# A minibinder against a Methanobrevibacter AAA family ATPase

The starting design is a 63-residue minibinder, an acidic N-terminal loop followed by two helices, set against an AAA family ATPase from Methanobrevibacter. All structures and outcomes here are computed predictions, and none comes from an assay.

Target sequence: MRIIGVSGLAGAGKSLVSEVATERGSIIVSMGDIIRKEAKKRNEPSKETAKTLRKEHGPYIVAELTIKEIKKIIAEGIDSDIIVEGIRSQDEVELFKEHFDNFIIVSIFANPKLRFERIKLRQREDDTTDYKVFAERDQNELGFGIGNVVSLSDKMIINESDIESCKKEIAKFLEECDI

Starting binder sequence: GDDDDEYEDEDEERERMMRQIRILLRRLAELPASEDNSPPTRRLIRRLIRQILRLLRQLIEQQ

Predicted starting complex, target first:
């Protein structure tokens, strides 16, 4: 059983990792879901809860709560791999590594033009995302430190060809890590 | 806020969970429903079923 963090910029294809992992029976733990659970307890919008939690407990509280959830899953005797979504900073990666000797971090990369085209194709209504809005989103995520996470990851999977080739590479990586 | 963009609304979360359940059911159906009763195959089947039940429980608790 391993704990595998997944990171990448919007439109890079992080969902392909989750899809392949799900086919293998992995458990997906989302840091965003941790915030929504806390927001429900507080009867607050998730955005407000995220701000409040970090104000009250520091910048790593969401990662700490996620670590607690992972430990609960492990204590239940579940032997599936655990995929962690939503890691945005190297400080969070290091916190996971402090708690789990079997933590690895995987990044998915694609160039900005491909990522923008994929995001546009997902817009079904008549609104298309402008490239300027897309680039601003990237700058915000880079401001969290995602660039360091991607650059320092244990494995980078380049998702610039067809979907099936990328899924095959992900599956090969997940099989290798079983050892 | 620095990290507001990743927090999807509840409808998108439900859609993601439903997609995961469909993936698990498809994978379960693709496994040899056949005569392969090997320990690795039985372990995989158990994992898939456990994960389906976990996701269903989460969907119900959101009501």

The binder's loop lies along target Gly32, Ile35, Arg36 and Arg88. Its first helix forms salt bridges with target Asp33 and Arg36, then runs past Glu19, Thr22 and Glu23. Its second helix rests on target Arg24, Ile27, Ile73 and Ile78 and pairs charges with Glu69 and Asp79. Each mutant is made from the running best, initially this design, and compared with it.

## Glycine in place of Ile23

With glycine in place of binder Ile23, the mutant is predicted to bind worse. Isoleucine packs against target Glu19, Thr22 and Glu23, whereas the mutant has no reliable placement. Glycine removes that packing surface and favors helices poorly, and either effect could contribute.

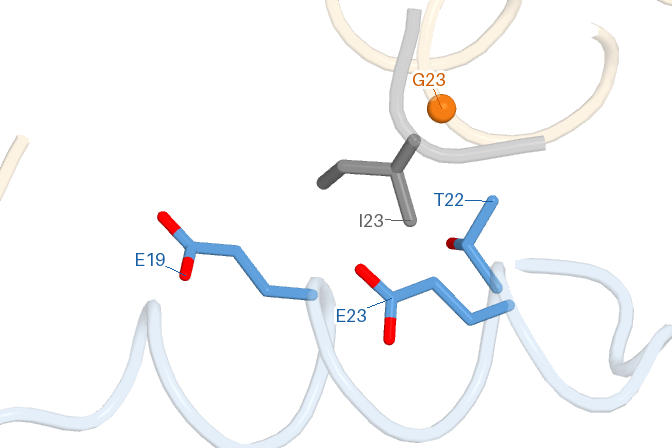
Glycine in place of Ile23 near target Glu19, Thr22 and Glu23, with the old side chain gray, the new one orange and target residues blue. Each close-up shows one of several predicted models, with close polar atoms joined by dashes; the text goes by what most predictions agree on, which may be fewer bonds.

## Lysine in place of Met17

Lysine in place of binder Met17 raises predicted affinity. Methionine has no persistent partner, but lysine forms a salt bridge with target Asp33, plausibly helping to offset the binder's acidic groups nearby. The pose shifts, and binder Arg50 gains a salt bridge with target Asp79. This mutant becomes the running best.

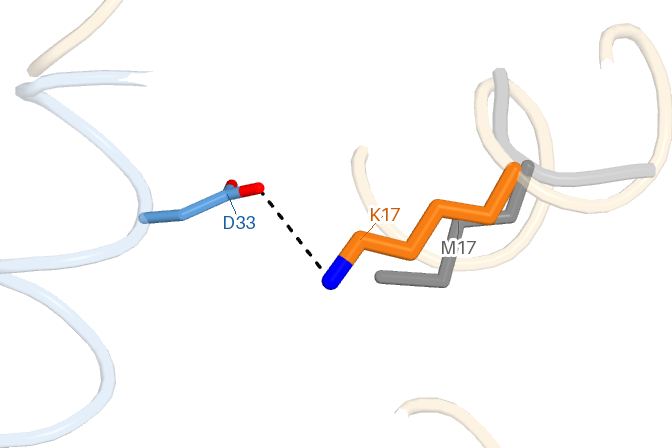
Lysine in place of Met17, with target Asp33.

## Methionine in place of Glu13

Predicted affinity is about unchanged with methionine in place of binder Glu13. Glutamate bridges to target Arg36 but sits close to the like-charged Asp33, while methionine simply packs on Arg36. Losing an attraction and a repulsion together may even out. The swap is not kept.

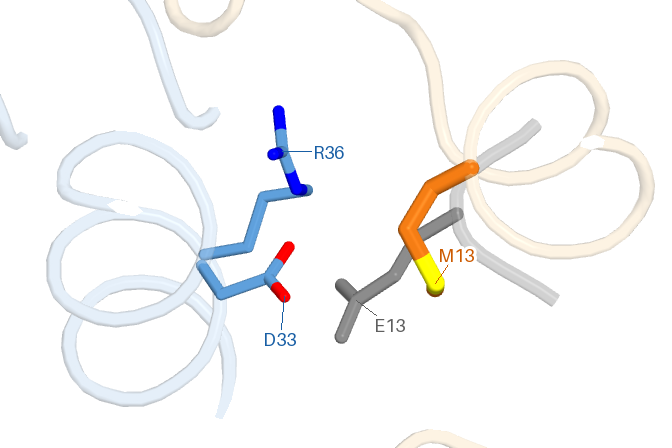
Methionine in place of Glu13, with target Asp33 and Arg36.

## Tryptophan in place of Glu6, leucine in place of Gln62

Tryptophan in place of binder Glu6, together with leucine in place of Gln62, underperforms badly in silico. In the running best, Glu6 packs on target Ile35 and bridges to target Arg54 and Arg88, and Gln62 has a backbone hydrogen bond with target Lys40. The mutant yields no dependable pose, and the two swaps cannot be judged separately.

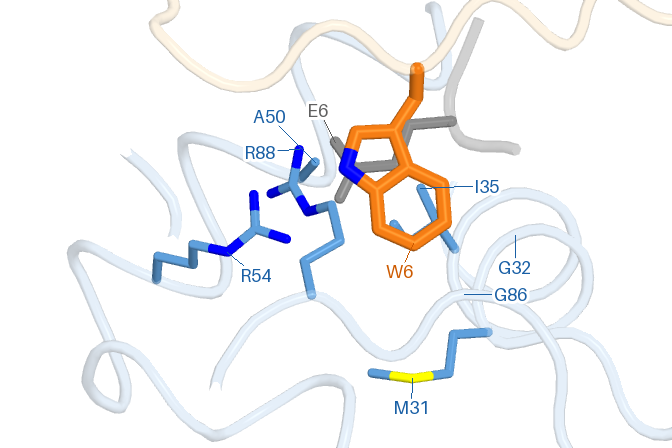
Tryptophan in place of Glu6, with target Met31, Ile35, Arg54 and Arg88.

## Serine in place of Gly1

Predicted affinity falls with serine in place of binder Gly1. Glycine only grazes target Asn140 and Phe144, and serine grazes Asn140 alone. Such faint contacts do not explain the result.

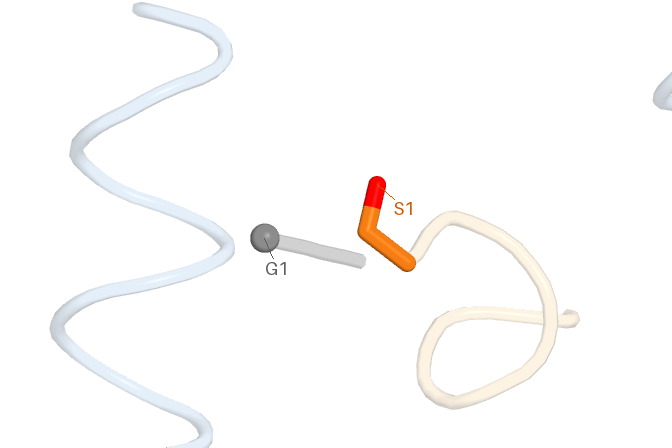
Serine in place of Gly1, with the old binder laid onto the new pose and no target residue close enough to draw.

## Asparagine in place of Glu10, methionine in place of Glu13

The mutant with asparagine in place of binder Glu10 and methionine in place of Glu13 is predicted to bind about as well as the running best. Position 10 trades a salt bridge with target Lys40 for a glancing touch on Arg36, where Met13 again packs. Binder Leu44 loses its contact with target Arg24. Neither glutamate appears essential, and neither swap is kept.

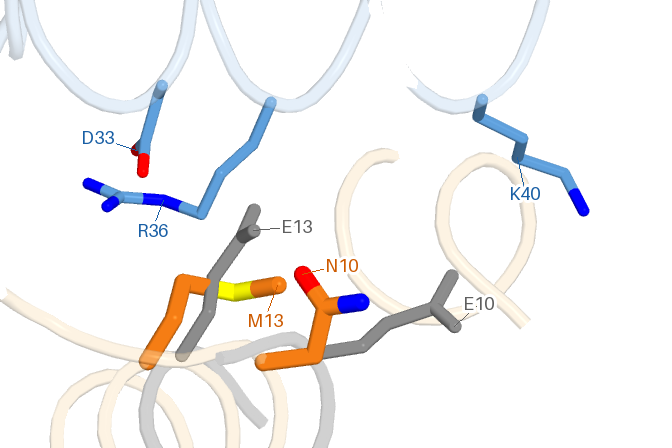
Asparagine in place of Glu10 and methionine in place of Glu13, with target Asp33, Arg36 and Lys40.

## Glutamate in place of Asp2, methionine in place of Glu8

Glutamate in place of binder Asp2, with methionine in place of Glu8, is predicted to bind worse. Glu2 reaches target Arg122, where aspartate has no regular contact. Met8 keeps the backbone hydrogen bond to target Arg36 but cannot form the salt bridge, and binder Arg16 switches from target Asp33 to Glu85. This mutant alone cannot show which swap is responsible.

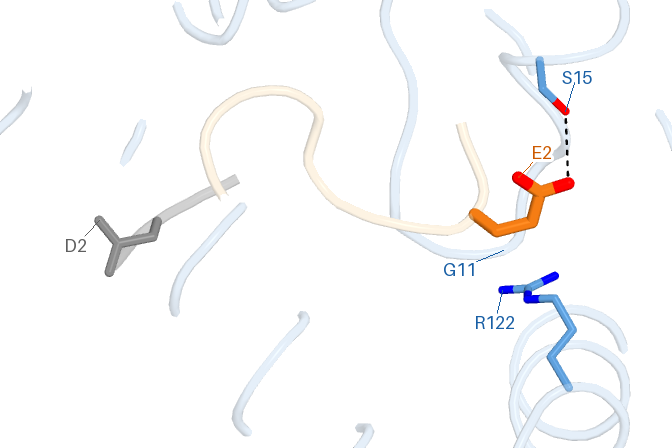
Glutamate in place of Asp2, with target Gly11, Ser15 and Arg122 and the old binder laid onto the new pose.

## Tryptophan in place of Glu6, lysine in place of Arg16

Predicted affinity falls steeply with tryptophan in place of binder Glu6 and lysine in place of Arg16. The pose shifts, and Trp6 only brushes target Arg88, so it gives up the glutamate's salt bridges with little packing in return. Lys16 pairs with target Glu85 instead of Asp33, and binder Glu8 loses its bridge to target Arg36. The cost may come from this rearrangement as a whole.

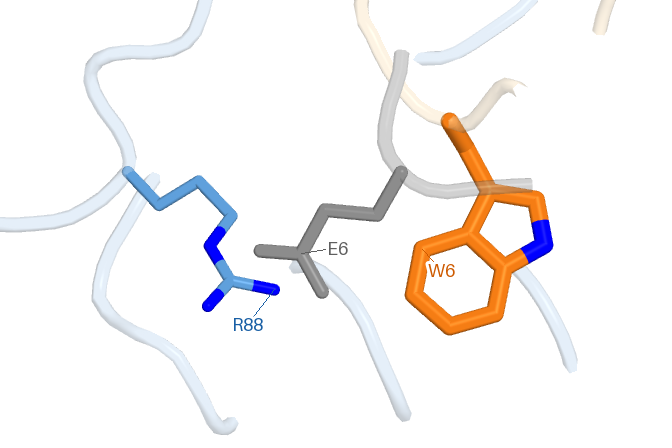
Tryptophan in place of Glu6, with target Arg88 and the old binder laid onto the new pose.

## Asparagine in place of Arg54, alanine in place of Glu61

With asparagine in place of binder Arg54 and alanine in place of Glu61, the mutant is predicted to bind far worse. The arginine lays its long side chain on target Ile27 and Ile73 and bridges to Glu69, while binder Glu61 has a backbone hydrogen bond with target Lys40. No convincing pose remains. Short, neutral asparagine seems ill suited to the arginine's roles, although Ala61 may also contribute.

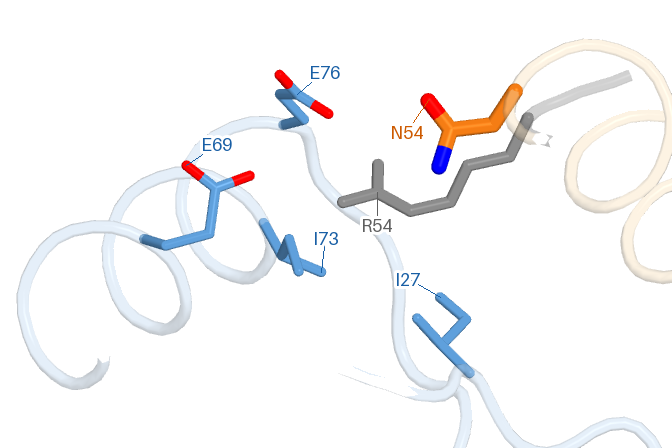
Asparagine in place of Arg54, with target Ile27, Glu69 and Ile73.

## Methionine in place of Glu8

On its own, methionine in place of binder Glu8 underperforms in silico. The backbone hydrogen bond to target Arg36 survives and binder Arg16 gains a bridge to target Glu85, but position 8 loses its salt bridge with Arg36. That attraction appears to outweigh the repulsion from target Asp33, and this swap could account for the earlier decline alongside Glu2.

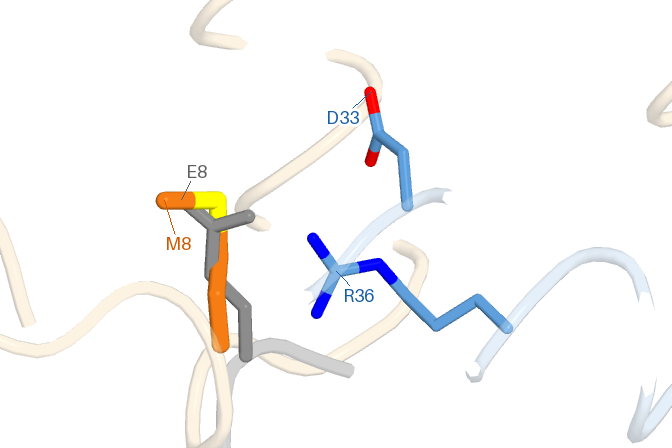
Methionine in place of Glu8, with target Asp33 and Arg36.

## Lysine in place of Arg16, leucine in place of Gln20

Lysine in place of binder Arg16 and leucine in place of Gln20 leave predicted affinity roughly level. In a shifted pose, Lys16 again takes target Glu85 over Asp33, and binder Glu8 loses its bridge to target Arg36. However, Leu20 packs on target Glu19 and Thr22, more fully than glutamine does, and binder Tyr7 gains hydrogen bonds to target Gly86 and Arg88. Gains and losses may cancel, and the running best stands.

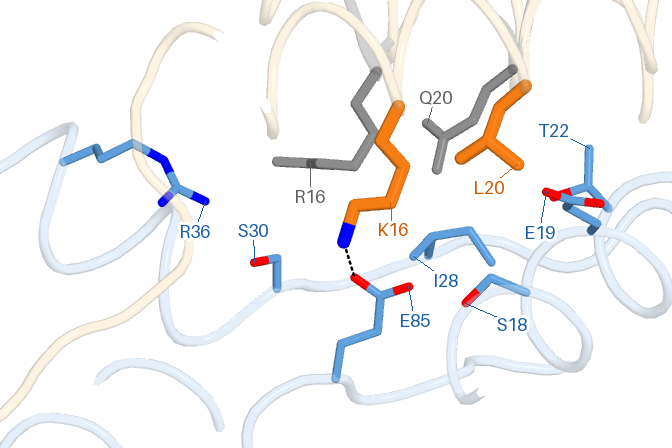
Lysine in place of Arg16 and leucine in place of Gln20, with target Glu19, Thr22, Arg36 and Glu85.

## Glutamate in place of Asp3 and of Arg54

Glutamate in place of both binder Asp3 and Arg54 sharply lowers predicted affinity. Asp3 has no lasting contact to lose, whereas the swap at 54 would put a negative charge where arginine pairs with target Glu69. Repulsion there is a plausible cause, but the mutant's pose is too uncertain to show it.

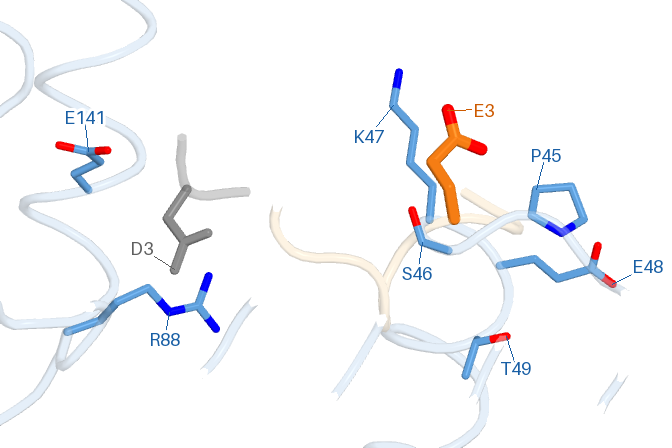
Glutamate in place of Asp3, laid onto the earlier design's pose, with target Lys47, Arg88 and Glu141.

## Tryptophan in place of Tyr7, tyrosine in place of Arg54

Tryptophan in place of binder Tyr7, combined with tyrosine in place of Arg54, is predicted to bind much worse. Tyr7 packs on target Lys47 in the running best, and the mutant has no trustworthy pose. Tyrosine at 54 offers hydrophobic surface but no charge for target Glu69. Every replacement of this arginine so far accompanies a large predicted loss, which implicates it, though always beside another swap.

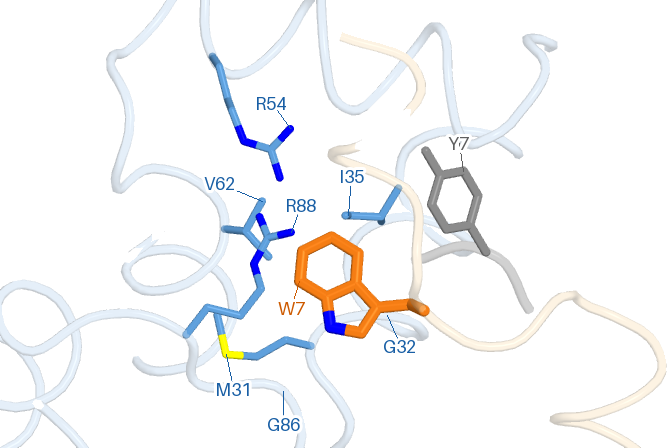
Tryptophan in place of Tyr7, with target Met31, Ile35, Val62 and Arg88.

## Phenylalanine in place of Glu6, leucine in place of Arg47

The mutant with phenylalanine in place of binder Glu6 and leucine in place of Arg47 underperforms in silico. Phe6 exchanges the glutamate's salt bridges for packing on target Met31, Gly32, Ile35, Gly86 and Arg88. Leu47 loses the arginine's packing on target Gly25 and its bridge to Asp79, which binder Arg43 now engages. A ring evidently fits at position 6, but either swap could cause the decline.

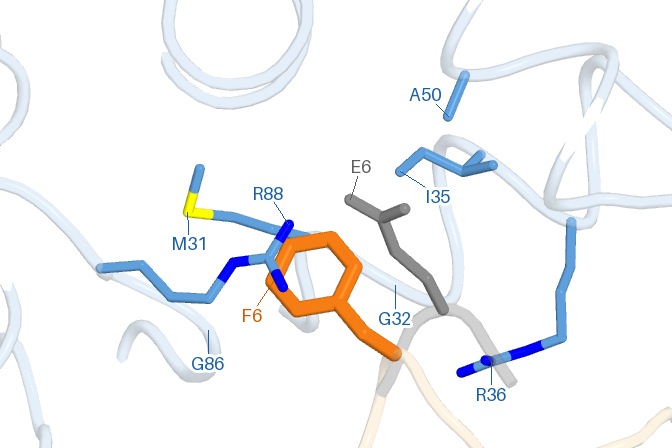
Phenylalanine in place of Glu6, with target Met31, Gly32, Ile35, Gly86 and Arg88.

## Tryptophan in place of Glu6, alanine in place of Leu24

Predicted affinity rises greatly with tryptophan in place of binder Glu6 and alanine in place of Leu24. Instead of forming salt bridges, Trp6 packs among target Met31, Ile35, Val62, Gly86 and Arg88 and hydrogen bonds to the Gly86 backbone. The indole's broad face and NH group suit such a site, and binder Tyr7 gains a hydrogen bond to target Glu141.

Ala24 only skims target Thr22, against which leucine packs. Binder Gln51 leaves target Ile27 and hydrogen bonds to the Thr22 backbone, Leu48 meets target Gly25, and Glu13 and Arg50 lose some packing. Since the other Trp6 mutants fare poorly, the smaller residue at 24 may let the helices settle so that the indole can seat, but neither swap is isolated. Both pass into the new running best.

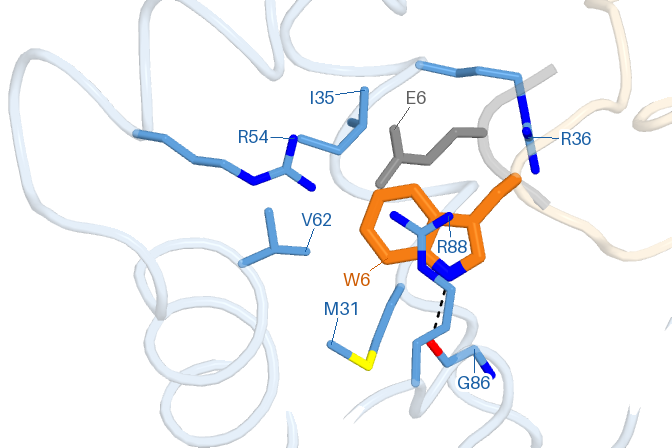
Tryptophan in place of Glu6, with target Met31, Ile35, Val62, Gly86 and Arg88.

## Asparagine in place of Asp5, phenylalanine in place of Arg47

Asparagine in place of binder Asp5, with phenylalanine in place of Arg47, is predicted to bind far worse. Asp5 hydrogen bonds to target Ser30 and the Gly32 backbone and, through a backbone bond, to Arg36, despite lying near Glu85. Arg47 packs on target Gly25 and Ser80 and bridges to Asp79. The mutant has no credible pose, and disturbing either anchor might explain that.

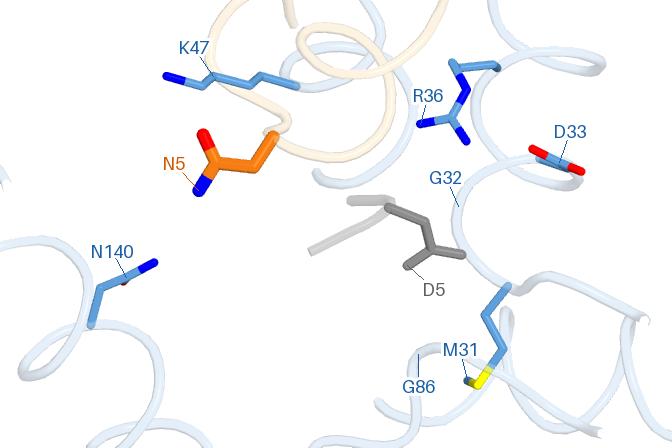
Asparagine in place of Asp5, laid onto the earlier design's pose, with target Gly32, Asp33 and Arg36.

## Serine in place of Gly1, leucine in place of Gln62

Serine in place of binder Gly1 and leucine in place of Gln62 lower predicted affinity. Position 1 loses its faint contact with target Ser15 and Arg122, and position 62 its backbone hydrogen bond with target Lys40. As the pose shifts, binder Asp4 gains bridges to target Arg54 and Arg88, but Asp5 loses its hydrogen bonds. That exchange may be unfavorable, though the contacts do not reveal which swap prompts it.

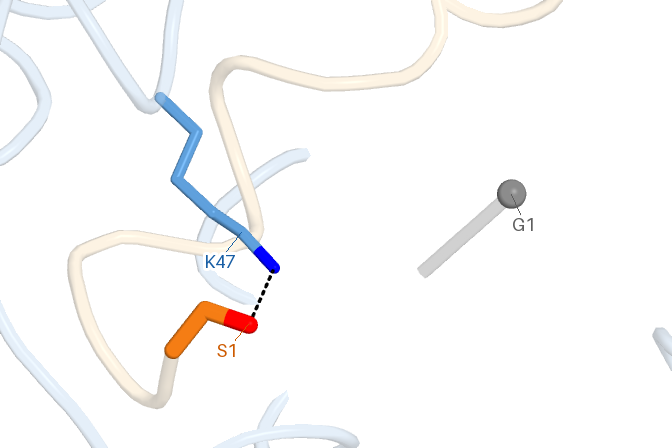
Serine in place of Gly1, with target Lys47 and the old binder laid onto the new pose.

## Lysine in place of Tyr7

With lysine in place of binder Tyr7, the mutant performs about the same in silico. Tyrosine packs on target Arg137 and Glu141 and hydrogen bonds to Asn140 and Glu141, whereas lysine merely sits near the like-charged Arg137. The contacts do not explain this tolerance. Tyrosine is retained.

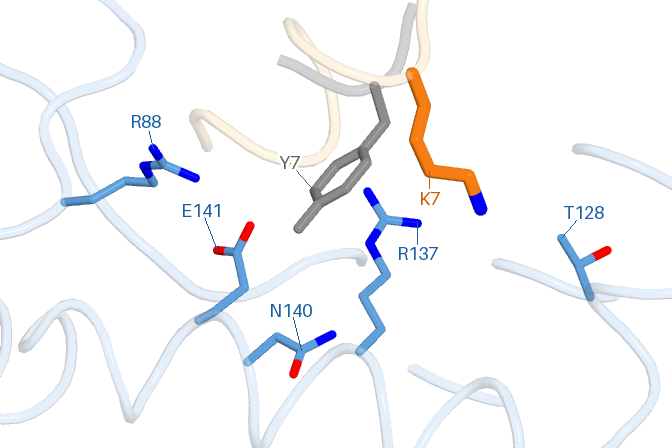
Lysine in place of Tyr7, with target Arg137, Asn140 and Glu141.

## The resulting design and the target's preferences

The overall best carries tryptophan in place of Glu6, lysine in place of Met17 and alanine in place of Leu24. It is predicted to bind far better than the starting design, with a confidently modelled interface.

Final binder sequence: GDDDDWYEDEDEERERKMRQIRIALRRLAELPASEDNSPPTRRLIRRLIRQILRLLRQLIEQQ

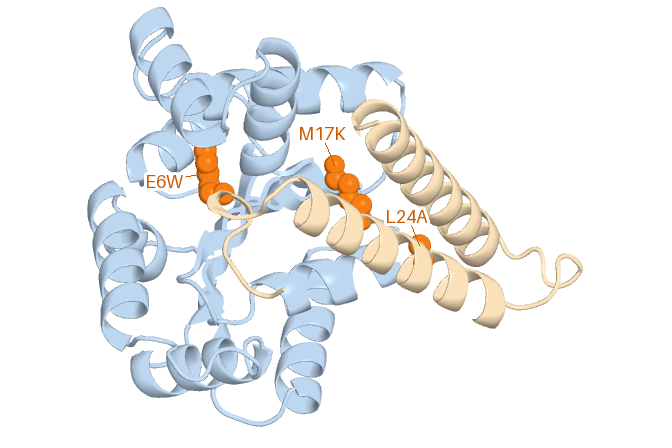
The final complex, with the target pale blue, the binder pale orange and the side chains that differ from the start as orange spheres.

In the binder's loop, the predictions favor tryptophan at 6, seated against target Met31, Ile35 and Val62, but only in the tested combination with alanine at 24. They favor an acid at 8 for target Arg36, and lean toward keeping Asp5 for its hydrogen bonds. In the first helix, they favor a positive charge at 17 for target Asp33 and a packing side chain at 23 for the helix around target Thr22.

In the second helix, they favor arginine at 47 and 54, facing target Asp79 and Glu69, although this evidence comes entirely from paired swaps. Positions 7, 10 and 13 tolerate some change. The predictions argue against glycine at 23, methionine at 8, removing either of those arginines' charges and, for unclear reasons, serine at 1.